A minibinder on the loops of a pentapeptide repeat protein

The binder covered a patch of neighboring loops on a pentapeptide repeat-containing protein from a Chloroflexota bacterium. This surface mixed aromatic rings, positively charged side chains and small polar residues. All structures and outcomes described here were computed, with each design judged at its predicted interface, and none was measured.

The target, possibly one domain of a larger protein: MIDSKKIIYKGKKAVDEWITNHPDQRLDLSNLRFDKYDFKGWRLSRSIFNNASFIDCNFSEADISEISALNTNFSGCDFNNASLNRSNFSGSNCTGADFTNAWLYRCNFSGADLSNANFHLATTHKVKWPNDIILK

The starting binder, with 63 residues in four helices: MTKEELKQFKKMLDIIQELGAEDPEEIYEILKKEFPEELVKEFVEISKDDDAMLKLIDFFKNN

Here is the predicted structure of the unmutated complex.
């Protein structure tokens, strides 16, 4: 857990190597804070993002499929063409996020804030949207 | 899978997600109105299986 938090700051190649060498573990980014970081094209599938903050970060073309992102701040993030299939964004702040062309099959946005988010051309089949009671 | 089939599957997926259709029988009835029945049957079988759907989505990404 603590070792993976150090790895993320060493760059994409270090992350790729760590994931390859630890196939039975999930990269742990929980509780970390990133402002305007560039994660374009990174492979972060199955990672744990819980309670982290990624304000105005670039996740375009990234593989963030099957992540756990409970109560995570993604305000202003760029997810253009990202793979987010089966990811859990429950309770997350996705305000102003750009999901244009993103792949969101079976994503869970229950309790998420999607204000001003853009889903143009996104694949949203079987997405769980924010609670209807809240939206009514 | 041919490139034409893949293109038609993408159109099918776009339609059902806009309509929020998740039930296989509903998906079939909606899609058979605009697509060849054999292709619709194949898509419906894919839509019942998460792994098959994810493989199809991967084909969309790579083409």
């Amino acid at each position: 857990m603590i070792d993976s938090k150090k790895i993320i700051y060493k760059g994409k190649k270090a992350v790729d190597e760590w994931i390859t060498n630890h196939p039975d573990q999930r990269l742990d980014l929980s509780n970390l804070r990133f402002d305007k970081y560039d994660f374009k094209g990174w492979r972060l599938s199955r990672s744990i993002f819980n309670n982290a903050s990624f304000i105005d970060c670039n996740f375009s073309e990234a593989d963030i499929s099957e992540i756990s992102a409970l109560n995570t701040n993604f305000s202003g993030c760029d997810f253009n063409n990202a793979s987010l299939n089966r990811s859990n964004f429950s309770g997350s702040n996705c305000t102003g996020a750009d999901f244009t062309n993103a792949w969101l099959y079976r994503c869970n946005f229950s309790g998420a804030d999607l204000s001003n988010a853009n889903f143009h051309l996104a694949t949203t089949h079987k997405v769980k949207w924010p609670n209807d009671i809240i939206l009514k | 899978m041919t490139k034409e089939e893949l293109k038609q599957f993408k159109k099918m997926l776009d339609i059902i997600q806009e309509l929020g259709a998740e039930d296989p029988e509903e998906i079939y009835e909606i899609l058979k109105k605009e697509f060849p029945e054999e292709l619709v049957k194949e898509f419906v079988e894919i839509s019942k299986d998460d792994d098959a759907m994810l493989k199809l989505i991967d084909f969309f990404k790579n083409n």

In helix 1 of the binder, Leu13 and Ile16 rested on the target's His125, while Gln17 hydrogen-bonded to the target backbone nearby. The binder's Glu22, in a loop, lay against the target's Lys126. Helix 4 laid Asp50, Met53, Leu54, Ile57, Phe60 and Lys61 across the target's Trp103, Tyr105 and their neighbors. Each trial made swaps in the working design, meaning the best so far, and was compared with it. Below, residues numbered up to 63 belong to the binder, and higher numbers to the target.

Trial 1 made the swaps Q17Y+D50Y+F60K. Gln17 had hydrogen-bonded to the backbone of the target's Ala122 and Thr124, Asp50 had bonded to Tyr105 and formed a salt bridge with Arg106, and Phe60 had rested on Trp103. The combination was predicted to destabilize the complex severely and was dropped. No reliable pose emerged, so the new contacts were unknown. Replacing two polar anchors with bulky rings probably hurt, though the lysine may have contributed.

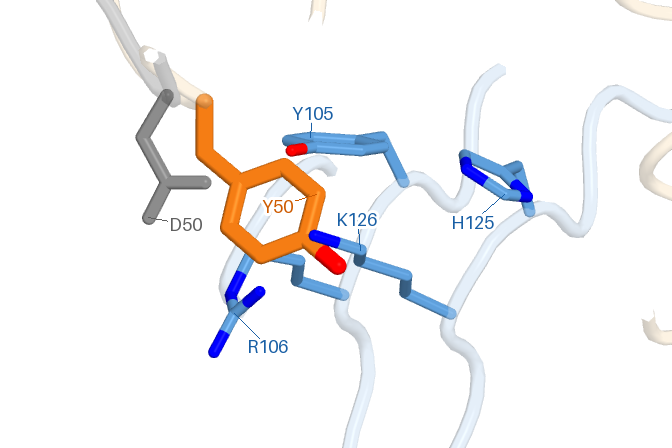
D50Y, with the variant overlaid on the earlier pose, near the target's Tyr105 and Arg106; in close-ups the old side chain is gray, the new one orange and target residues blue. These views use one predicted model apiece and draw its polar contacts as dashes; the discussion ignores those that don't recur across predictions.

Trial 2 combined I15V+I57L+F60L. Ile15, in helix 1, had no lasting target contact, whereas Ile57 lay on the target's Trp103 and Tyr105, and Phe60 on Trp103. This set was predicted to improve binding and became the working design. Both leucines kept those partners, Val15 stayed off the interface, and Lys61 moved its hydrogen bond from the target's Ser83 to the backbone of Asn81. Leucine may have fitted the rings better, but no single swap could be credited.

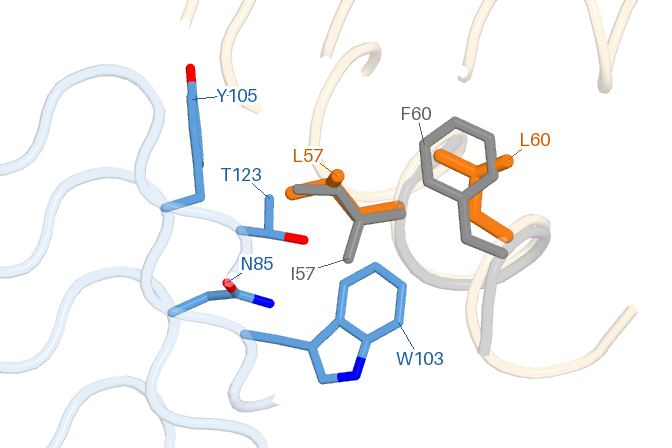
I57L and F60L beside the target's Trp103 and Tyr105.

Trial 3 brought in E29K+S47D+L57I. Glu29, in helix 2, was away from the interface, Ser47 in helix 3 only grazed the target's Lys126, and Leu57 lay on Trp103 and Tyr105. The swaps were predicted to stabilize the complex, and all were carried forward. Asp47 packed against and hydrogen-bonded to His125, and made both a backbone hydrogen bond and a salt bridge with Lys126. Lys29 found no partner, Ile57 kept the same rings, and Lys61 lost its bond to Asn81. The new charge pair seemed the likeliest source of the gain.

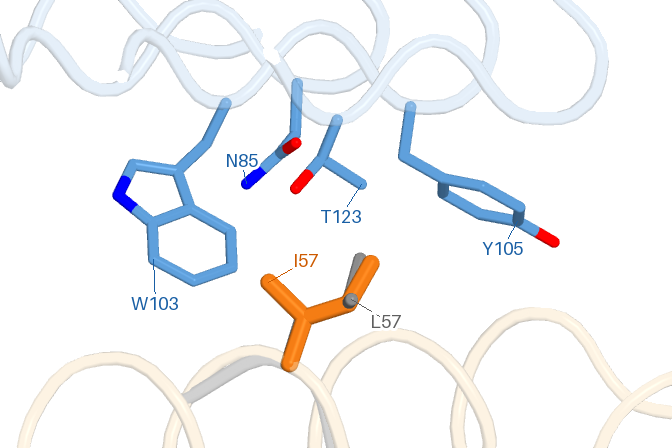
L57I with the target's Trp103 and Tyr105.

In trial 4 the swaps were K32V+L60F. Lys32, in helix 2, had no regular partner, and Leu60 touched the target's Trp103. Predicted binding was essentially unchanged, so the working design stood. Val32 made no steady contact, and Phe60 sat on Trp103 as leucine had. That ring apparently accepted either hydrophobic side chain.

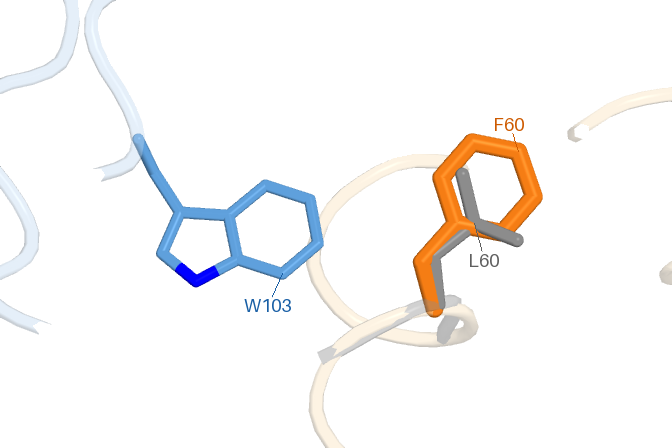
L60F next to the target's Trp103.

Trial 5 tested I16L+Q17D+D50Y. Ile16 had leaned on the target's His125, Gln17 had bonded to the backbone of Ala122 and Thr124, and Asp50 had held Tyr105 and Arg106. Binding was predicted to be greatly impaired, and the variant was discarded. Leu16 still touched His125. Asp17 bonded to the backbone of Thr124 and His125 and made a backbone hydrogen bond with Lys136, but lost Ala122. Tyr50 bonded to Arg86 and lay on Tyr105 and Arg106, while Leu54 slipped off Arg86 and Tyr105. The new bonds probably could not repay the lost salt bridge and disturbed packing.

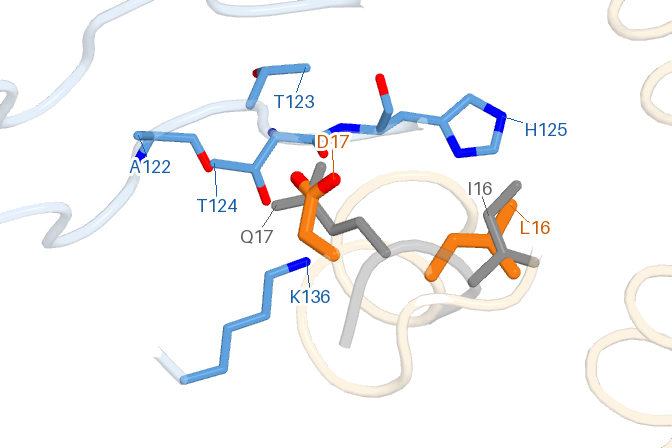
Q17D and I16L near the target's Ala122, Thr124, His125 and Lys136.

Trial 6 changed helix 4 with L54H+I57M+K61P. Leu54 had nestled among the target's Asn85, Arg86 and Tyr105, Ile57 had covered Trp103 and Tyr105, and Lys61 had lain along Trp103. These swaps were predicted to destabilize the complex and were not kept. His54 lost Tyr105, and Pro61 scarcely reached Trp103. Met57 added Thr123, Asp51 paired with Arg86, and Asn63 met Leu121. Reduced cover on the aromatic rings may have outweighed these additions, and proline may have strained the helix end.

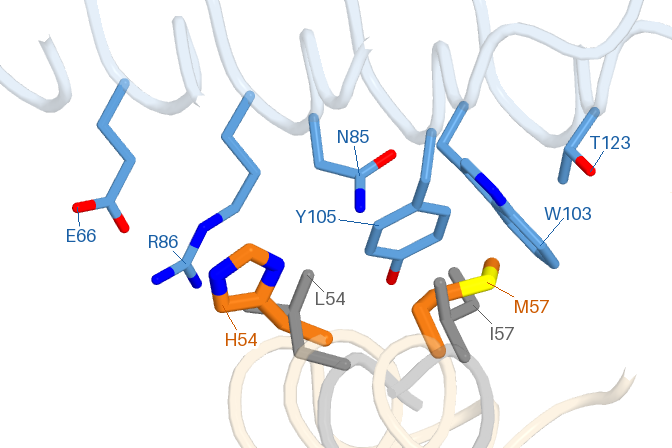
L54H and I57M among the target's Asn85, Arg86, Trp103 and Tyr105.

Trial 7 paired E22K+D50L, at a glutamate resting on the target's Lys126 and the aspartate bonded to Tyr105 and Arg106. The pair was predicted to impair binding and was set aside. Lys22 still touched Lys126, now bringing like charges together. Leu50 packed on Arg86 and Tyr105 but could form neither of aspartate's polar bonds, and Leu54 lost Asn85. Removing two acids from beside a basic surface was a plausible cause.

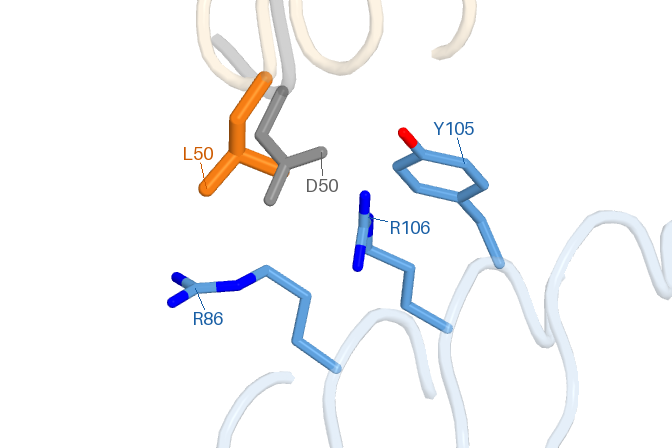
D50L by the target's Arg86, Tyr105 and Arg106.

Trial 8 restored two starting residues through D47S+L60F. Asp47 had engaged the target's His125 and Lys126, and Leu60 had touched Trp103. A large destabilization of the complex was predicted, and the working design stayed. Phe60 remained on Trp103, but Ser47 only brushed Lys126. Because L60F had been tolerated in trial 4, the loss pointed to position 47, where serine was presumably too short and lacked the charge to hold the loop.

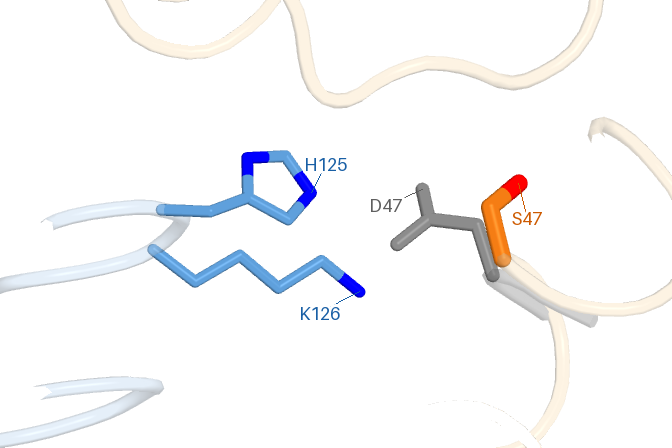
D47S facing the target's His125 and Lys126.

Trial 9 introduced I16Q+D47Y+L54Q. Ile16 and Asp47 had both met the target's His125, Asp47 had also paired with Lys126, and Leu54 had sat against Asn85, Arg86 and Tyr105. The set was predicted to impair binding severely and was rejected. The binder could not be placed with confidence. Losing the charge pair while making two hydrophobic contacts polar probably weakened both sides of the interface.

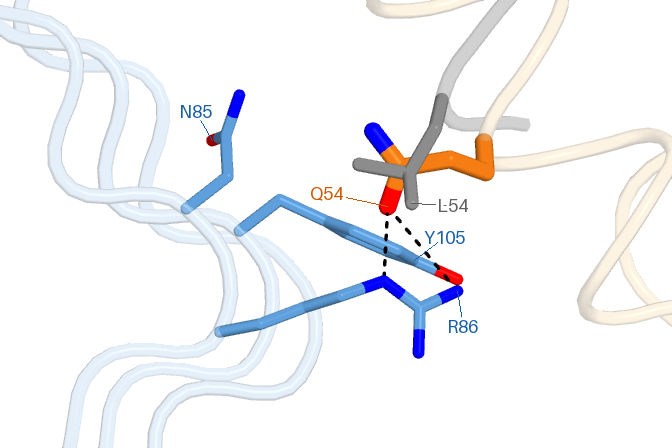
L54Q near the target's Asn85, Arg86 and Tyr105.

The swaps in trial 10 were L13R+M53T+L54M. Leu13 had touched the target's Thr123 and His125, Met53 had lain on Tyr105, and Leu54 on Asn85, Arg86 and Tyr105. Together they were predicted to destabilize the complex strongly, and none was retained. Thr53 and Met54 kept their partners, and Asp51 gained a salt bridge to Arg86. However, Arg13 made no lasting contact, Gln17 came off His125, and Leu60 left Trp103. The binder seemed to have loosened, perhaps because arginine could not replace leucine's nonpolar packing.

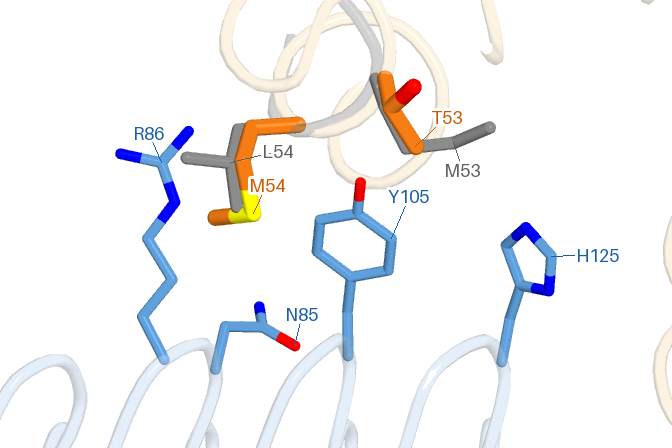
L54M and M53T with the target's Asn85, Arg86, Tyr105 and His125.

Trial 11 used I16L+A21I+M53L. Ile16 had rested on the target's His125, Ala21 in the loop had just skimmed it, and Met53 had covered Tyr105. Although every swap was hydrophobic, binding was predicted to be heavily impaired, and the variant was dropped. Without a dependable pose, contacts offered no explanation. Branched side chains may have fitted poorly where a small alanine and a flexible methionine had been.

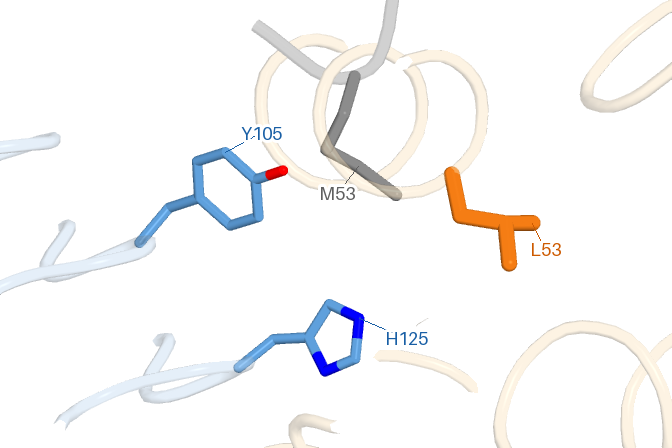
M53L, with the variant overlaid on the earlier pose, near the target's Tyr105 and His125.

Trial 12 applied I16Q+D50S, replacing the isoleucine on the target's His125 and the aspartate that held Tyr105 and Arg106. The complex was predicted to be greatly destabilized, so neither swap was kept. Its arrangement was too uncertain to assign contacts. Serine could not form a salt bridge, and glutamine probably offered the histidine ring a poorer packing surface.

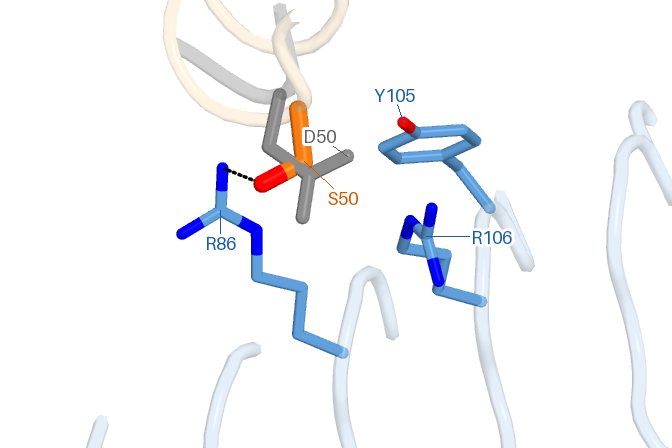
D50S beside the target's Arg86, Tyr105 and Arg106.

Trial 13 joined E22L+M53Q. Glu22 had lain against the target's Lys126, and Met53 against Tyr105. This pair was predicted to impair binding sharply and was abandoned. No trustworthy pose was found. Glutamine is about as long as methionine but polar, so it may have suited the tyrosine ring less well, while Leu22 removed a negative charge near the lysine.

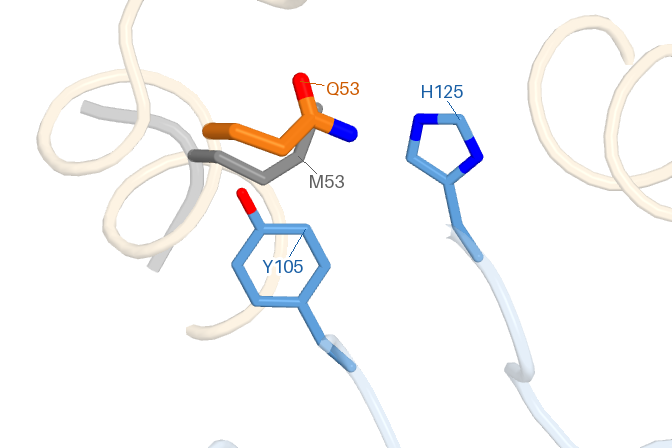
M53Q with the target's Tyr105 and His125.

In trial 14 came A21I+I46K+M53F. Ala21 had been at the fringe of the target's His125, Ile46 in helix 3 had no steady target contact, and Met53 had packed on Tyr105. The prediction was a severe destabilization of the complex, and the working design was unchanged. The binder's position was unresolved. Extra bulk at positions 21 and 53 could have crowded the interface, or Lys46 could have upset the binder's own packing.

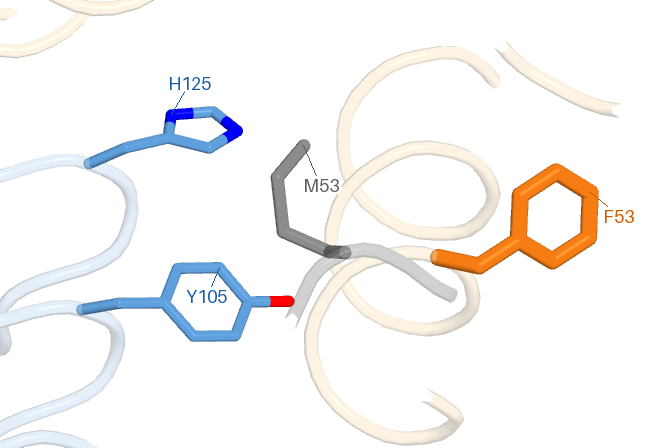
M53F, with the variant overlaid on the earlier pose, by the target's Tyr105 and His125.

Trial 15 made E42K+I57L. Glu42, in helix 3, had no lasting target contact, and Ile57 sat on the target's Trp103 and Tyr105. The pair was predicted to improve binding and became the working design. Lys42 stayed clear of the target and Leu57 touched the same rings, so the contacts did not explain the gain. Leucine had also appeared in trial 2 and may have offered a better shape or a steadier helix, but it was never tested alone.

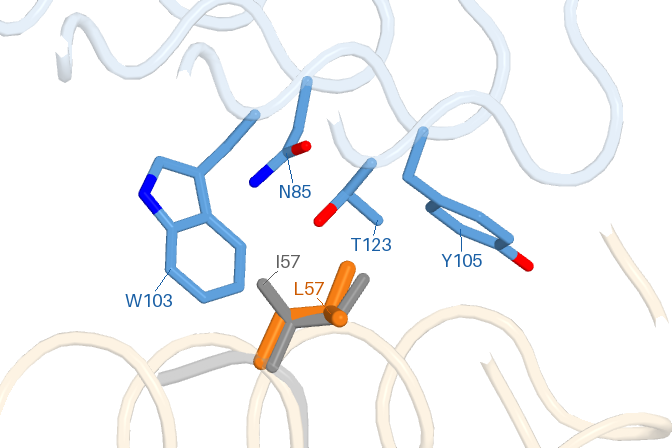
I57L against the target's Trp103 and Tyr105.

Trial 16 tried Q17F+D47N+K61A. Gln17 had bonded to the backbone of the target's Ala122 and Thr124, Asp47 had held His125 and Lys126, and Lys61 had lain on Trp103. These swaps were predicted to impair binding drastically and were discarded. No credible pose resulted. Phenylalanine's ring could not make glutamine's hydrogen bonds, asparagine lacked the charge, and alanine offered little reach, so any of them might have contributed.

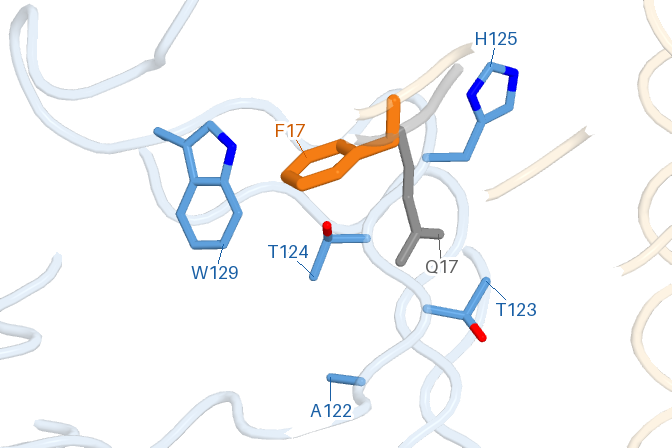
Q17F near the target's Ala122, Thr123, Thr124 and His125.

Trial 17 enlarged side chains with L13F+A21K+L54W. Leu13 had packed on the target's His125, Ala21 had grazed it, and Leu54 had met Asn85, Arg86 and Tyr105. The variant was predicted to destabilize the complex greatly and was not adopted. Phe13 added Thr123, Trp54 spread to Ser65 and Glu66, and Lys21 remained marginal. Meanwhile Gln17 lost its bond to Ala122, and both Gln17 and Asp47 stopped packing on His125. The larger rings probably pushed these anchors out of position.

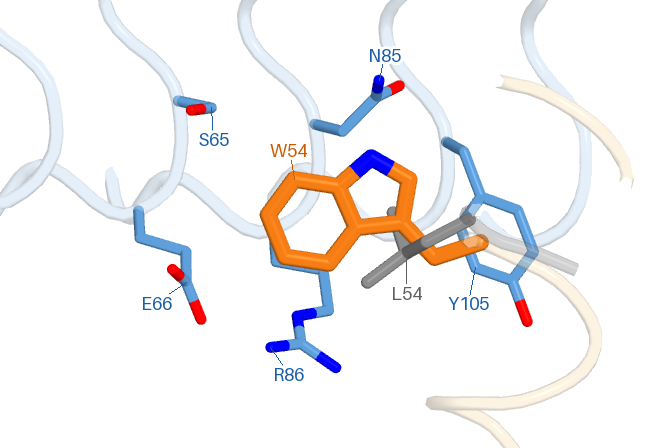
L54W among the target's Ser65, Glu66, Asn85, Arg86 and Tyr105.

Trial 18 consisted of E22W+D47N+L57I. Glu22 and Asp47 had both contacted the target's Lys126, Asp47 had also bonded to His125, and Leu57 had covered Trp103 and Tyr105. Binding was predicted to be strongly impaired, and the swaps were dropped. Trp22 and Ile57 kept their partners, and Asn47 preserved aspartate's hydrogen bonds but lost the salt bridge. This suggested that negative charge near Lys126 mattered, though tryptophan's bulk or the return to isoleucine may have added to the cost.

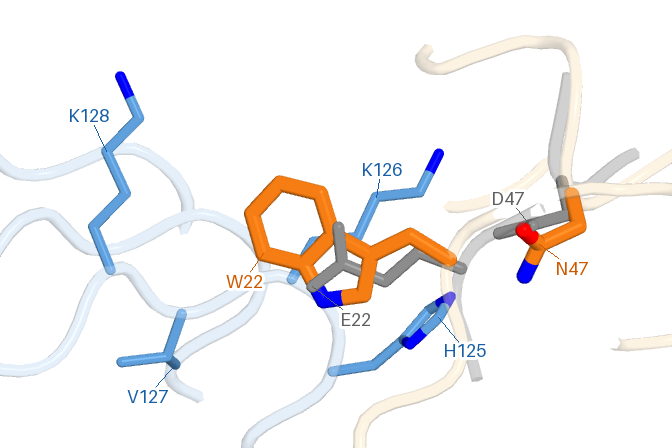
D47N and E22W beside the target's His125 and Lys126.

Trial 19 combined Q17E+L54N. Gln17 had bonded to the backbone of the target's Ala122 and Thr124, and Leu54 had packed on Asn85, Arg86 and Tyr105. The pair was predicted to destabilize the complex severely and was rejected. Glu17 bonded to the backbone of Thr124 and His125 but lost Ala122, as Asp17 had. Asn54 bonded to Asn85 and touched Arg86 but left Tyr105, and Asp50 gained a salt bridge to Arg86. Glutamine's amide can both donate and accept hydrogen bonds, whereas a carboxylate only accepts. That difference and the reduced cover on Tyr105 were the likely causes.

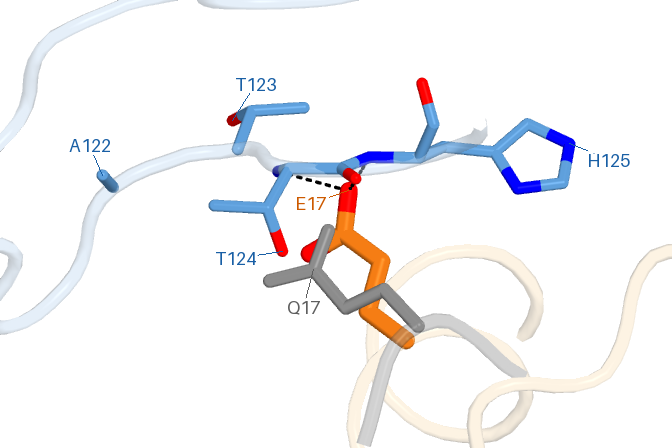
Q17E with the target's Ala122, Thr123, Thr124 and His125.

The best design overall came from trial 15 and carried I15V+E29K+E42K+S47D+I57L+F60L. It was predicted to bind far better than the starting design, with a confidently modelled interface.

Its sequence was: MTKEELKQFKKMLDVIQELGAEDPEEIYKILKKEFPEELVKKFVEIDKDDDAMLKLLDFLKNN

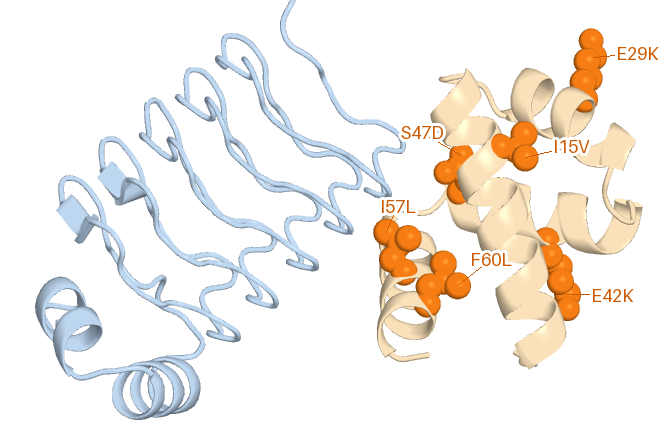
The whole final complex, with the target pale blue, the binder pale orange and side chains that differ from the start as orange spheres.

Against this target, the predictions favored polar anchors around a hydrophobic center. The best-supported anchor was the binder's Asp47, facing the target's His125 and Lys126. Asp50, facing Tyr105 and Arg106, and Gln17, facing the backbone of Ala122 and Thr124, also appeared important, since every variant that replaced either fared worse. The target's rings were best served by medium-sized nonpolar side chains: Leu13 and Ile16 on His125, Met53 and Leu54 on Tyr105, and Leu57 across Tyr105 and Trp103. Position 60 accepted leucine or phenylalanine, while Lys61 on Trp103 and Glu22 on Lys126 completed the edges.

The predictions disfavored removing acids near the target's basic residues, replacing glutamine's amide at position 17, making the hydrophobic contacts polar, and adding bulk at positions 13, 21, 53 or 54. Because swaps always came in groups, these preferences remained inferences. New contacts brought no predicted benefit when they came at the expense of the established anchors.